Target, the polymer-forming cytoskeletal protein from Lachnospiraceae: MTSIAHPQFPWLHRIRALVDVNEAVPKGTLGGFVEYEQNLSQEGSCWIYDQAICCERAVVERSAGLFQEAIAKGDALLTGTAVMYQTSIAEESCRILAGEVWNMAHIRGFAKITAAKETGDAPLILGNSLVFGNVCGKVLVRGNVLPSRNVENQTQELLVFRGGDSIHKVNESKKKTKSKKQPER

Starting minibinder: MYKMFKSYLELLLANDEDFADYIKKNNDGSKESKEKALKVLVKMMKKWYEEFSEELLEEVIKDFL

Computed backbone of the complex, before any changes:
């Protein structure tokens, strides 16, 4: 890509668009950092922005993006429409095909993050969530997803997952009577 | 773009009873009541939805007032 090395990691180099990549990335635009050219697909509209890093054997492809200070490393794959923001990290053998990863969330192991097949709705993974298991569909993740766990929501209703057995649809917290305990958030 | 982040937060707030109750009781439509409600609700909702920044909460909450 370029000869501009990362200030802390001299084996990482800033990328530059050789063609128009997407509406936000015209030809000549500087991006984030890669270790190898194979870390960023030369096809599609994918890009690595700001100070974001894709290194080791990790790949960003199709329409996926890394923003701000997000890191993809290990054998992680970001594809489809997957995006990562802030200081989120993807590593090990995870596969993120859709959705958004924010804050300091960490996607690891063999996690597979996918959109609902019929609606196209995708997970939003927040906070310090540590995600090893699978998440599919319109799911707001606010806690840890353990290995072998599968959190799936194919409906249009928002499903909130906080870890363990703490899982509910948002409209279930809406009560017209005062006989119930306070709804979960 | 932050469309999903805002959209899911809107769903959370639209279904939050404390949020709705405060607006119903304290927003009379005046500019002054909306400004006060915004400040209170940002603080209140930040406590429950810590992952969302105050800036984003403010942006989304404005649309409810």
């Amino acid at each position: 890509m370029t000869s501009i090395a990362h200030p802390q990691f001299p084996w990482l180099h800033r990328i530059r668009a050789l063609v128009d990549v997407n509406e936000a990335v015209p030809k000549g635009t500087l991006g984030g950092f890669v270790e190898y050219e194979q870390n960023l697909s030369q096809e599609g509209s994918c890009w690595i922005y700001d100070q974001a890093i894709c290194c080791e054997r990790a790949v960003v492809e199709r329409s996926a993006g890394l923003f701000q200070e997000a890191i993809a490393k290990g054998d992680a794959l970001l594809t489809g429409t997957a995006v990562m923001y802030q200081t989120s990290i993807a590593e090990e053998s995870c596969r993120i095909l859709a959705g958004e990863v924010w804050n300091m969330a960490h996607i690891r192991g063999f996690a597979k993050i996918t959109a609902a097949k019929e609606t196209g709705d995708a997970p939003l993974i927040l906070g310090n969530s540590l995600v090893f298991g699978n998440v599919c569909g319109k799911v707001l993740v606010r806690g840890n997803v353990l290995p072998s766990r599968n959190v799936e929501n194919q409906t249009q209703e928002l499903l909130v997952f906080r870890g363990g057995d703490s899982i509910h649809k948002v409209n279930e917290s809406k009560k017209k009577t005062k006989s119930k305990k306070q709804p979960e958030r | 773009m932050y469309k999903m982040f805002k959209s899911y937060l809107e769903l959370l707030l639209a279904n939050d009873e404390d949020f709705a109750d405060y607006i119903k009781k304290n927003n009379d439509g005046s500019k002054e009541s909306k400004e006060k409600a915004l400040k209170v609700l940002v603080k209140m909702m930040k406590k429950w939805y810590e992952e969302f920044s105050e800036e984003l909460l403010e942006e989304v909450i404005k649309d409810f007032l």

All structures and effects below were predicted computationally, not measured by experiment.

## Variant 1

The predicted interaction between the target and the M4→H + L12→F + W48→Y variant suffered badly relative to the starting design, which remained the reference. In the binder's first helix, M4 had rested against target G99, E100, A122 and L124, and L12 against target L140 and L158. Binder W48, in helix 3, had touched target R185 and made a backbone hydrogen bond to R142. The variant could not be placed reliably, and no single change could be blamed.

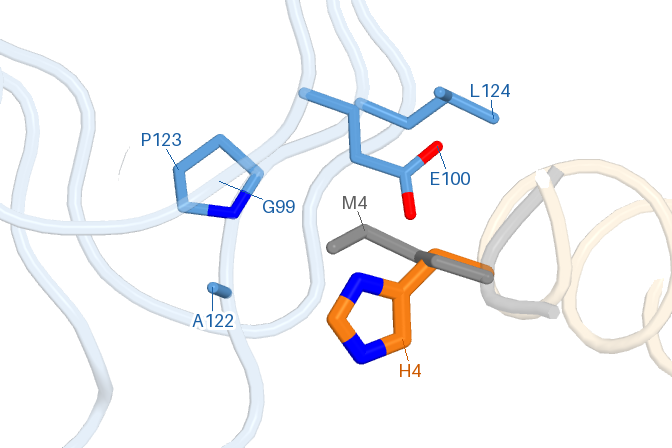
M4→H, with the old side chain gray, the new one orange, and target residues including E100, A122 and L124 blue. Dashes in these pictures mark polar contacts in a single prediction; the discussion ignores those that don't recur across predictions.

## Variant 2

The Y2→S variant was predicted to bind much more strongly and became the reference. In the binder's N-terminal loop, tyrosine had leaned on target Y85 and W102. Serine kept the W102 contact and hydrogen-bonded to target E100, while binder M1 lost its backbone bond to target Y85. A small hydroxyl side chain apparently suited this spot beside a carboxylate better than a bulky ring.

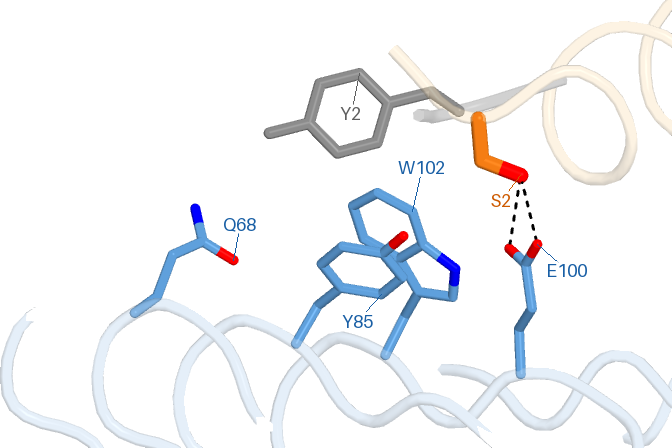
Y2→S beside target Y85, E100 and W102.

## Variant 3

With M4→K, the binder's modelled engagement with the target was severely impaired. Lysine still touched target E100 but gave up A122 and L124, and binder S2 came away from target W102. Methionine's nonpolar packing seemed to be worth more than a positive charge near the glutamate.

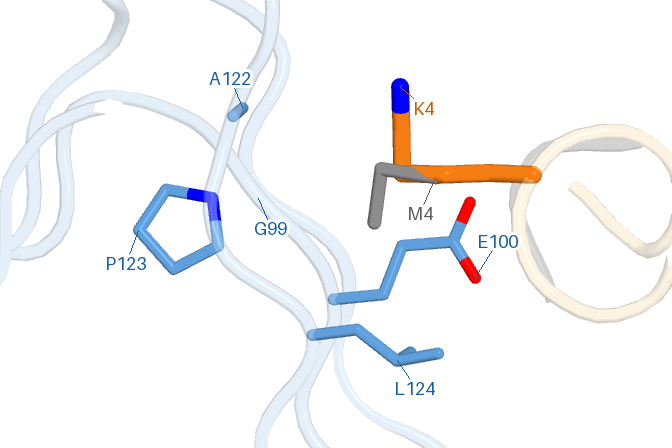
M4→K beside target E100, A122 and L124.

## Variant 4

In the model, D16→Q + D18→Y rendered the binder far less sticky toward the target. Both aspartates, in the loop after helix 1 and in helix 2 respectively, had formed salt bridges with target R185. No dependable bound arrangement emerged, plausibly because neutral side chains could not replace that charge pairing.

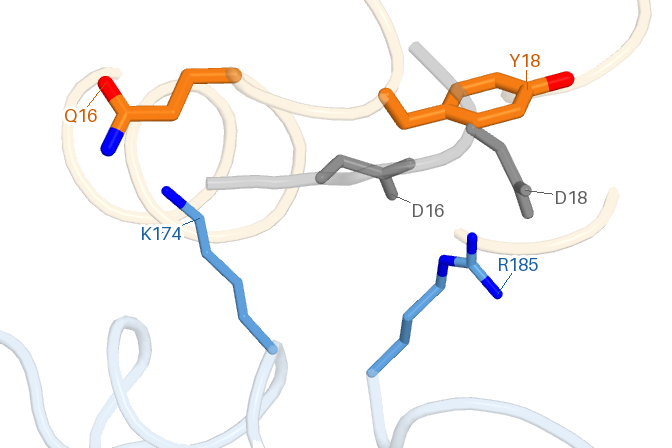
D16→Q + D18→Y laid onto the reference's pose, near target K174 and R185.

## Variant 5

F5→V + L12→Y + E17→S appeared to impair predicted binding greatly. Binder F5 had covered target W102, L124 and L126, binder L12 had met target L140 and L158, and binder E17 in helix 2 had touched target K174. Shrinking one hydrophobic side chain and enlarging another may have spoiled the fit, but the variant's placement was too uncertain to tell.

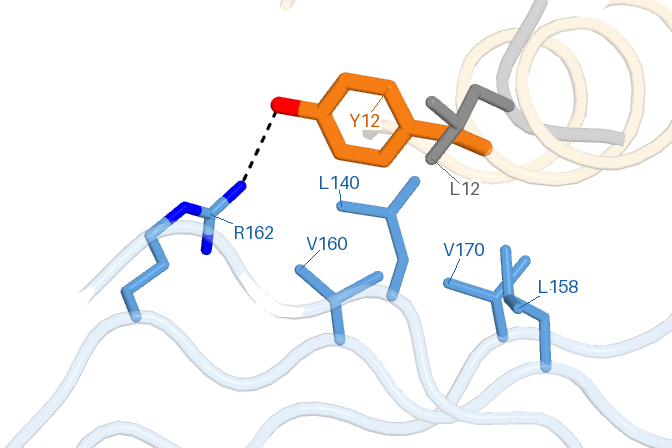
L12→Y among target L140, L158 and V160.

## Variant 6

The computed interaction with the target benefited from F5→M + E51→Y, and this variant became the reference. Binder M5 kept target W102 and L124 but released L126. In the loop after helix 3, Y51 lay against target N103, L126 and G127, giving up the backbone hydrogen bond to N103 and the salt bridge to R142. Binder F52 newly reached target L124 and L140. The added nonpolar packing may have outweighed the losses, though neither change was tested alone.

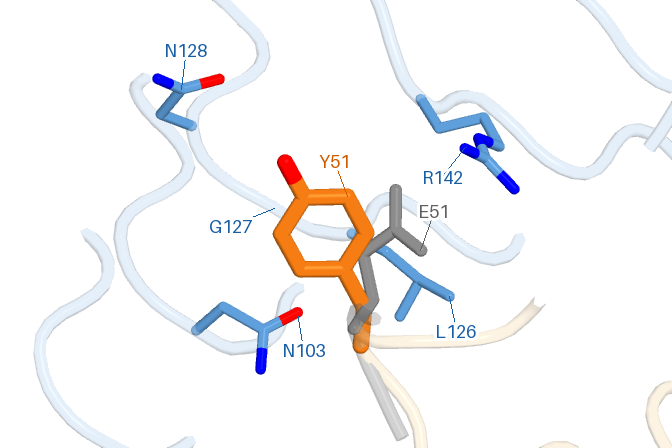
E51→Y beside target N103, L126, G127 and R142.

## Variant 7

The E50→P + Y51→E + D63→E variant was expected to bind more strongly and replaced the reference. Restored E51 regained its bonds to target N103 and R142, while binder F52 lost its added contacts. Binder P50 only grazed target R142, and position 63 in helix 4 made no lasting contact before or after. Proline may have stiffened the loop, but the contacts did not clearly explain the gain.

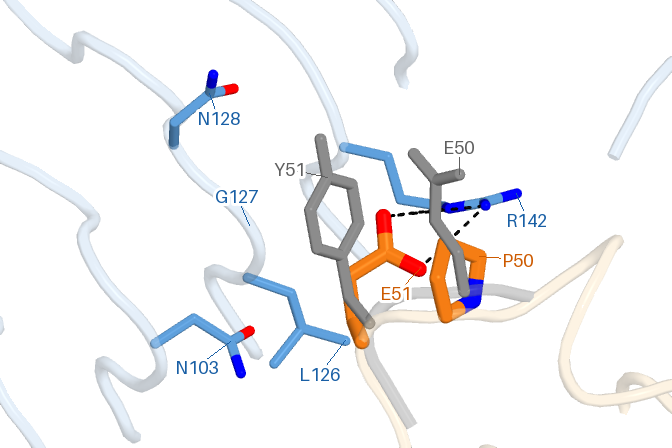
E50→P + Y51→E near target N103, L126 and R142.

## Variant 8

Once the binder took on Y8→Q, its predicted engagement fell sharply. From helix 1, Y8 had hydrogen-bonded to the backbone of target A122 and nestled against L124, K138 and L158. Glutamine can also donate a hydrogen bond, but it probably lacked the ring's reach and packing surface, and the model found no convincing complex.

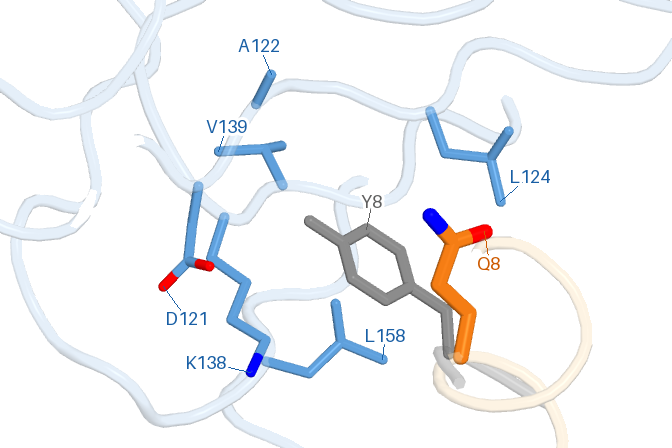
Y8→Q laid onto the reference's pose, with target A122, L124, K138 and L158.

## Variant 9

Y8→R + L12→R left the binder much less sticky in the prediction, with no trustworthy placement. The original side chains had together covered target L124, L140 and L158. Two charged groups were presumably a poor match for this leucine patch, especially with target K138 alongside.

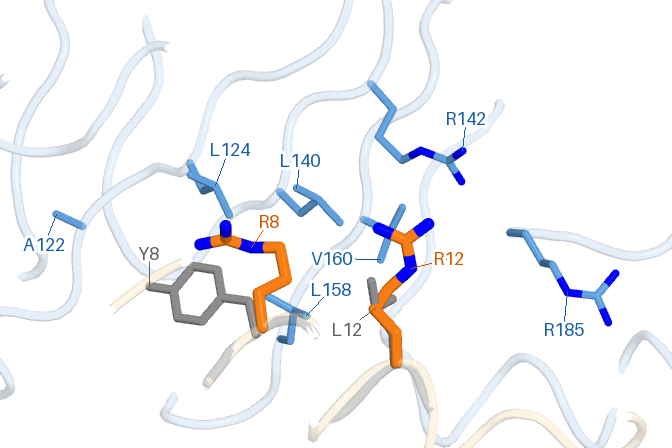
Y8→R + L12→R laid onto the reference's pose, with target L124, L140 and L158.

## Variant 10

L11→F appeared to impair computed binding. In helix 1, leucine had touched only target L158, whereas phenylalanine also reached E157 and V170. The wider contact did not translate into a better design, and nothing in the contacts explained the decline.

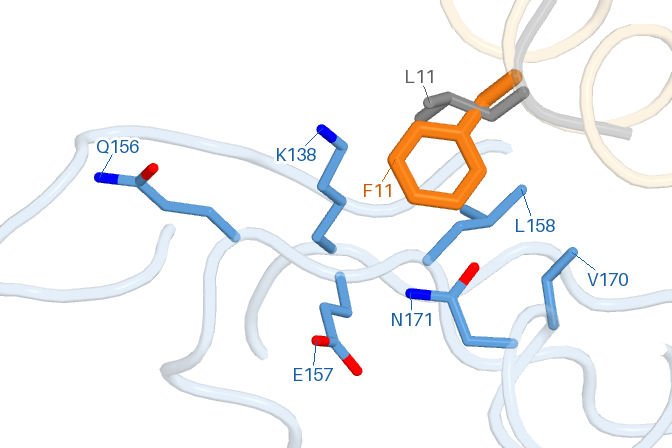
L11→F beside target E157, L158 and V170.

## Variant 11

The modelled interaction suffered heavily with Y49→D. This binder loop residue had lain against target R185, but as aspartate it formed a salt bridge with target R142. The binder shifted, its D16 and D18 lost their bridges to target R185, and its W48 lost the backbone bond to target R142. The new ion pair apparently could not pay for the disrupted network.

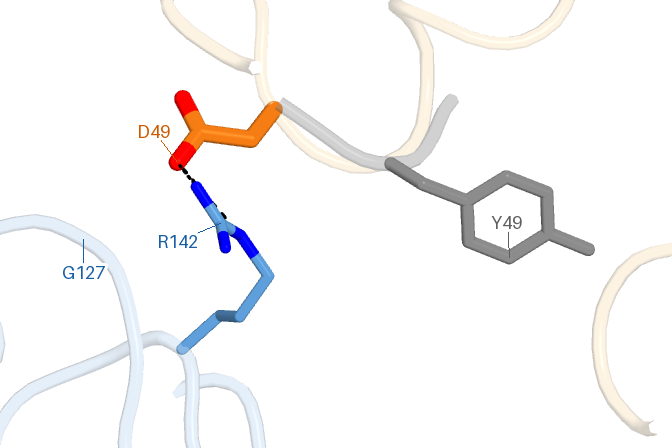
Y49→D near target G127 and R142, with the old binder laid onto the new pose.

## Variant 12

The D18→E variant was predicted to bind about as strongly as the reference, which kept D18. Glutamate preserved the salt bridge to target R185, suggesting that charge mattered more here than side-chain length.

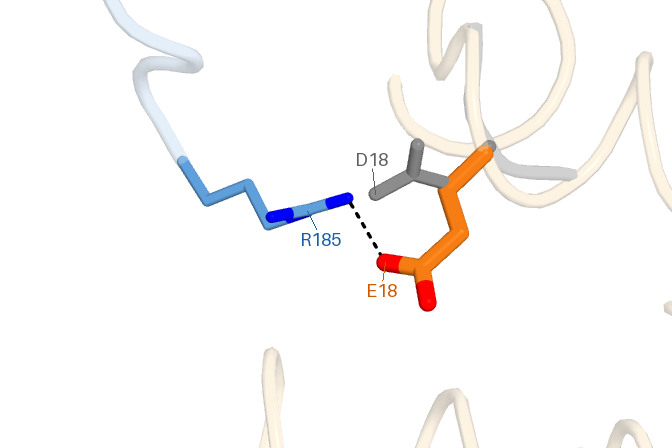
D18→E beside target R185.

## Variant 13

With S7→K + N15→E + D16→F, engagement was expected to be greatly impaired. Binder position 7, previously without a stable contact, now put a positive charge near target K138. Binder E15 kept target V170 and K174 and added a hydrogen bond to H168. However, the binder moved, and its positions 16, 18 and 49 all lost target R185, with Y49 turning to target R142. Both repulsion and the broken salt bridges could have contributed.

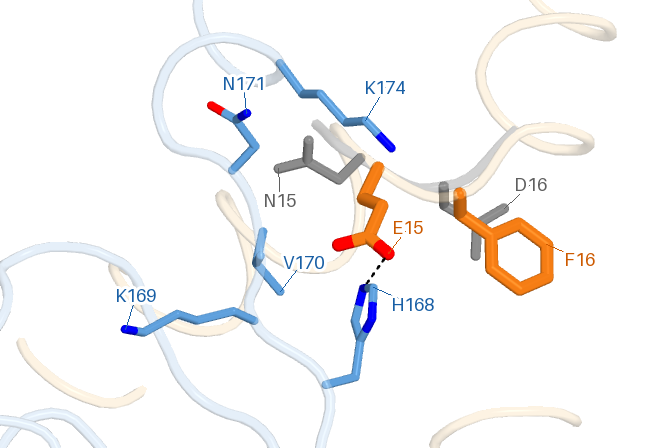
N15→E + D16→F near target H168, V170 and K174, with the old binder laid onto the new pose.

## Variant 14

Y49→W + E51→H made the modelled binder far less sticky. Tryptophan kept target R185 and added L140 and R142, while histidine kept the backbone bond to target N103 but not the salt bridge to R142. Binder N15 gained a hydrogen bond to the backbone of target N171, and binder L12 lost target L140. The missing charge, or tryptophan displacing L12, may have been responsible.

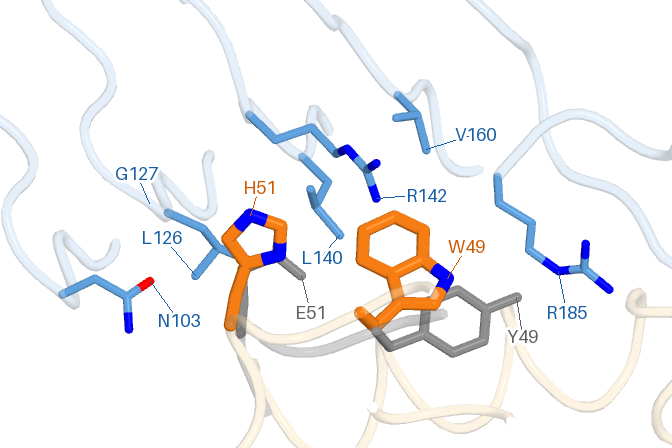
Y49→W + E51→H among target N103, L140, R142 and R185.

## Variant 15

L12→F + Y49→W appeared to weaken predicted binding severely. Phenylalanine left target L140 and L158 for V160, and tryptophan left target R185 for L140, R142 and V160. The repositioned binder gained contacts through its L11 and E51 but lost the salt bridges to target R185 and the backbone bond to target N103. The larger rings likely did not fit the original arrangement.

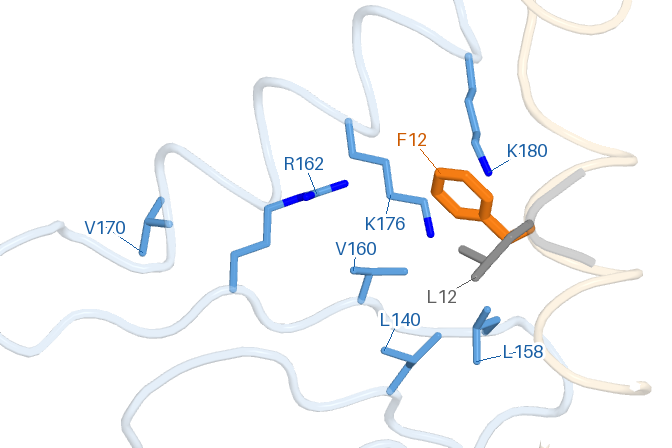
L12→F among target L140, L158 and V160.

## Variant 16

The computed interaction suffered with D16→T + D18→E. Neither new residue held target R185, and the binder slid: its L12 left target L140 and L158, while its L11 and N15 reached target E172 and N171, respectively. Since D18→E alone had been tolerated, losing D16 was the likelier cause.

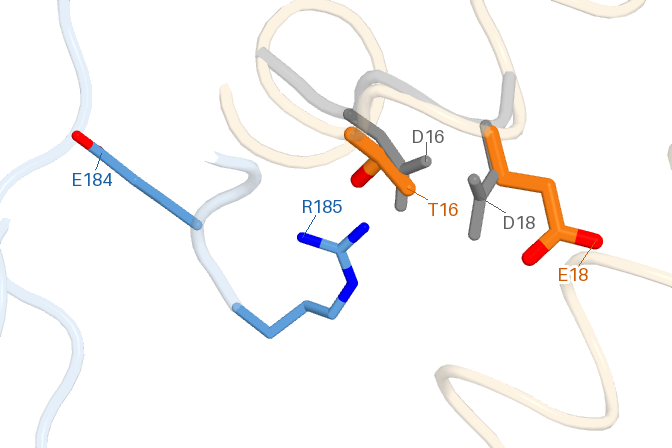
D16→T + D18→E near target E184 and R185, with the old binder laid onto the new pose.

## Variant 17

The M5→N + L12→G variant was predicted to bind far less strongly and had no well-defined position on the target. The replaced residues had covered target W102, L124, L140 and L158. Polar asparagine and glycine probably stripped away that hydrophobic packing, and glycine may also have loosened helix 1.

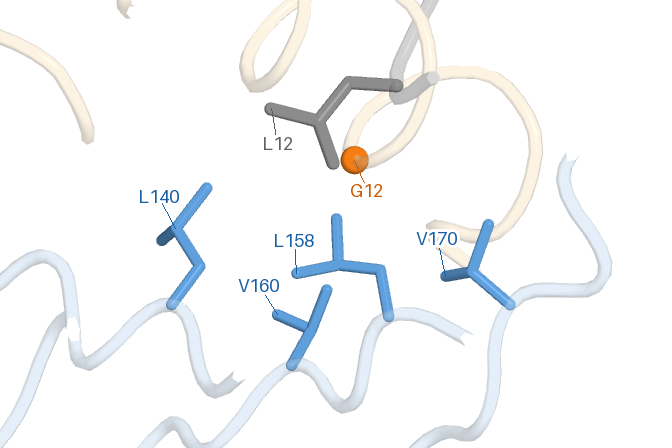
L12→G beside target L140, L158 and V160.

## Variant 18

When the binder took on M5→I + F52→M, its modelled engagement dropped steeply, leaving no reliable complex. Binder M5 had contacted target W102 and L124, and the binder's loop residue F52 had contacted target L126. Branching near the backbone at position 5 or loss of the ring at 52 could have hurt, but the two were not separated.

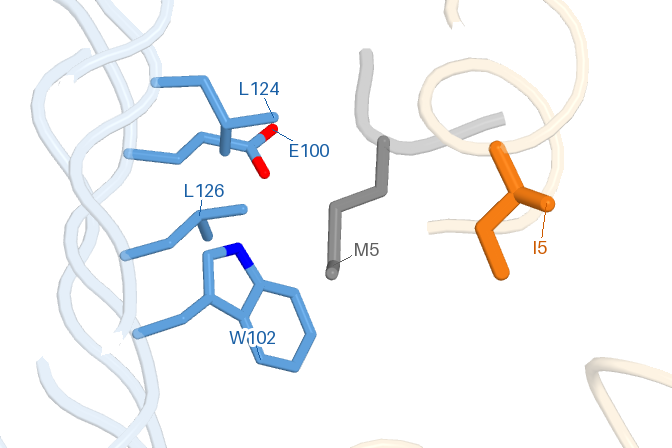
M5→I laid onto the reference's pose, with target W102, L124 and L126.

## Final design

Variant 7 was the best overall and was predicted to bind far better than the start. It carried Y2→S + F5→M + E50→P + D63→E.

Final sequence: MSKMMKSYLELLLANDEDFADYIKKNNDGSKESKEKALKVLVKMMKKWYPEFSEELLEEVIKEFL

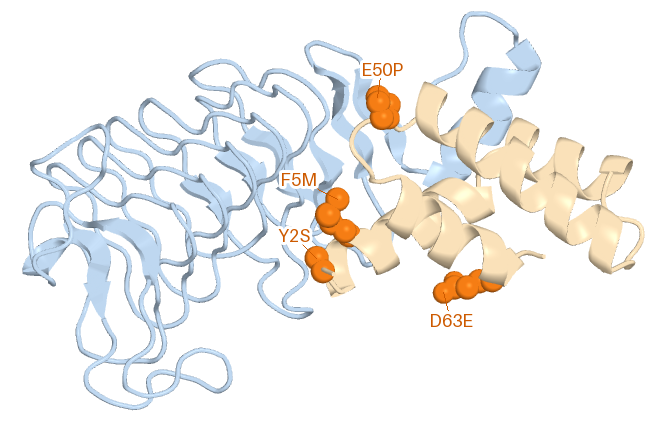
The final complex, with the target pale blue, the binder pale orange and side chains that differ from the start as orange spheres.

## What the target wants

The predictions favored a largely nonpolar face on binder helix 1, with M4, M5, Y8, L11 and L12 covering target W102, A122, L124, L140 and L158. Single changes supported methionine at 4, tyrosine at 8 and leucine at 11, as well as a small polar serine at 2 beside target E100. The evidence for M5, L12 and P50 came only from combined changes.

Around that face, they favored acidic side chains at binder 16 and 18 for target R185, with aspartate or glutamate serving at 18, and tyrosine at 49 against the same arginine. Binder W48 and E51 held target R142, although tyrosine at 51 also featured in an improved variant.

The predictions disfavored charged or small polar residues on the hydrophobic face, aromatic rings at binder 11 or 12, and aspartate or tryptophan at 49, though several of these were tested only in combination. New contacts did not compensate when the salt bridges to target R185 were lost.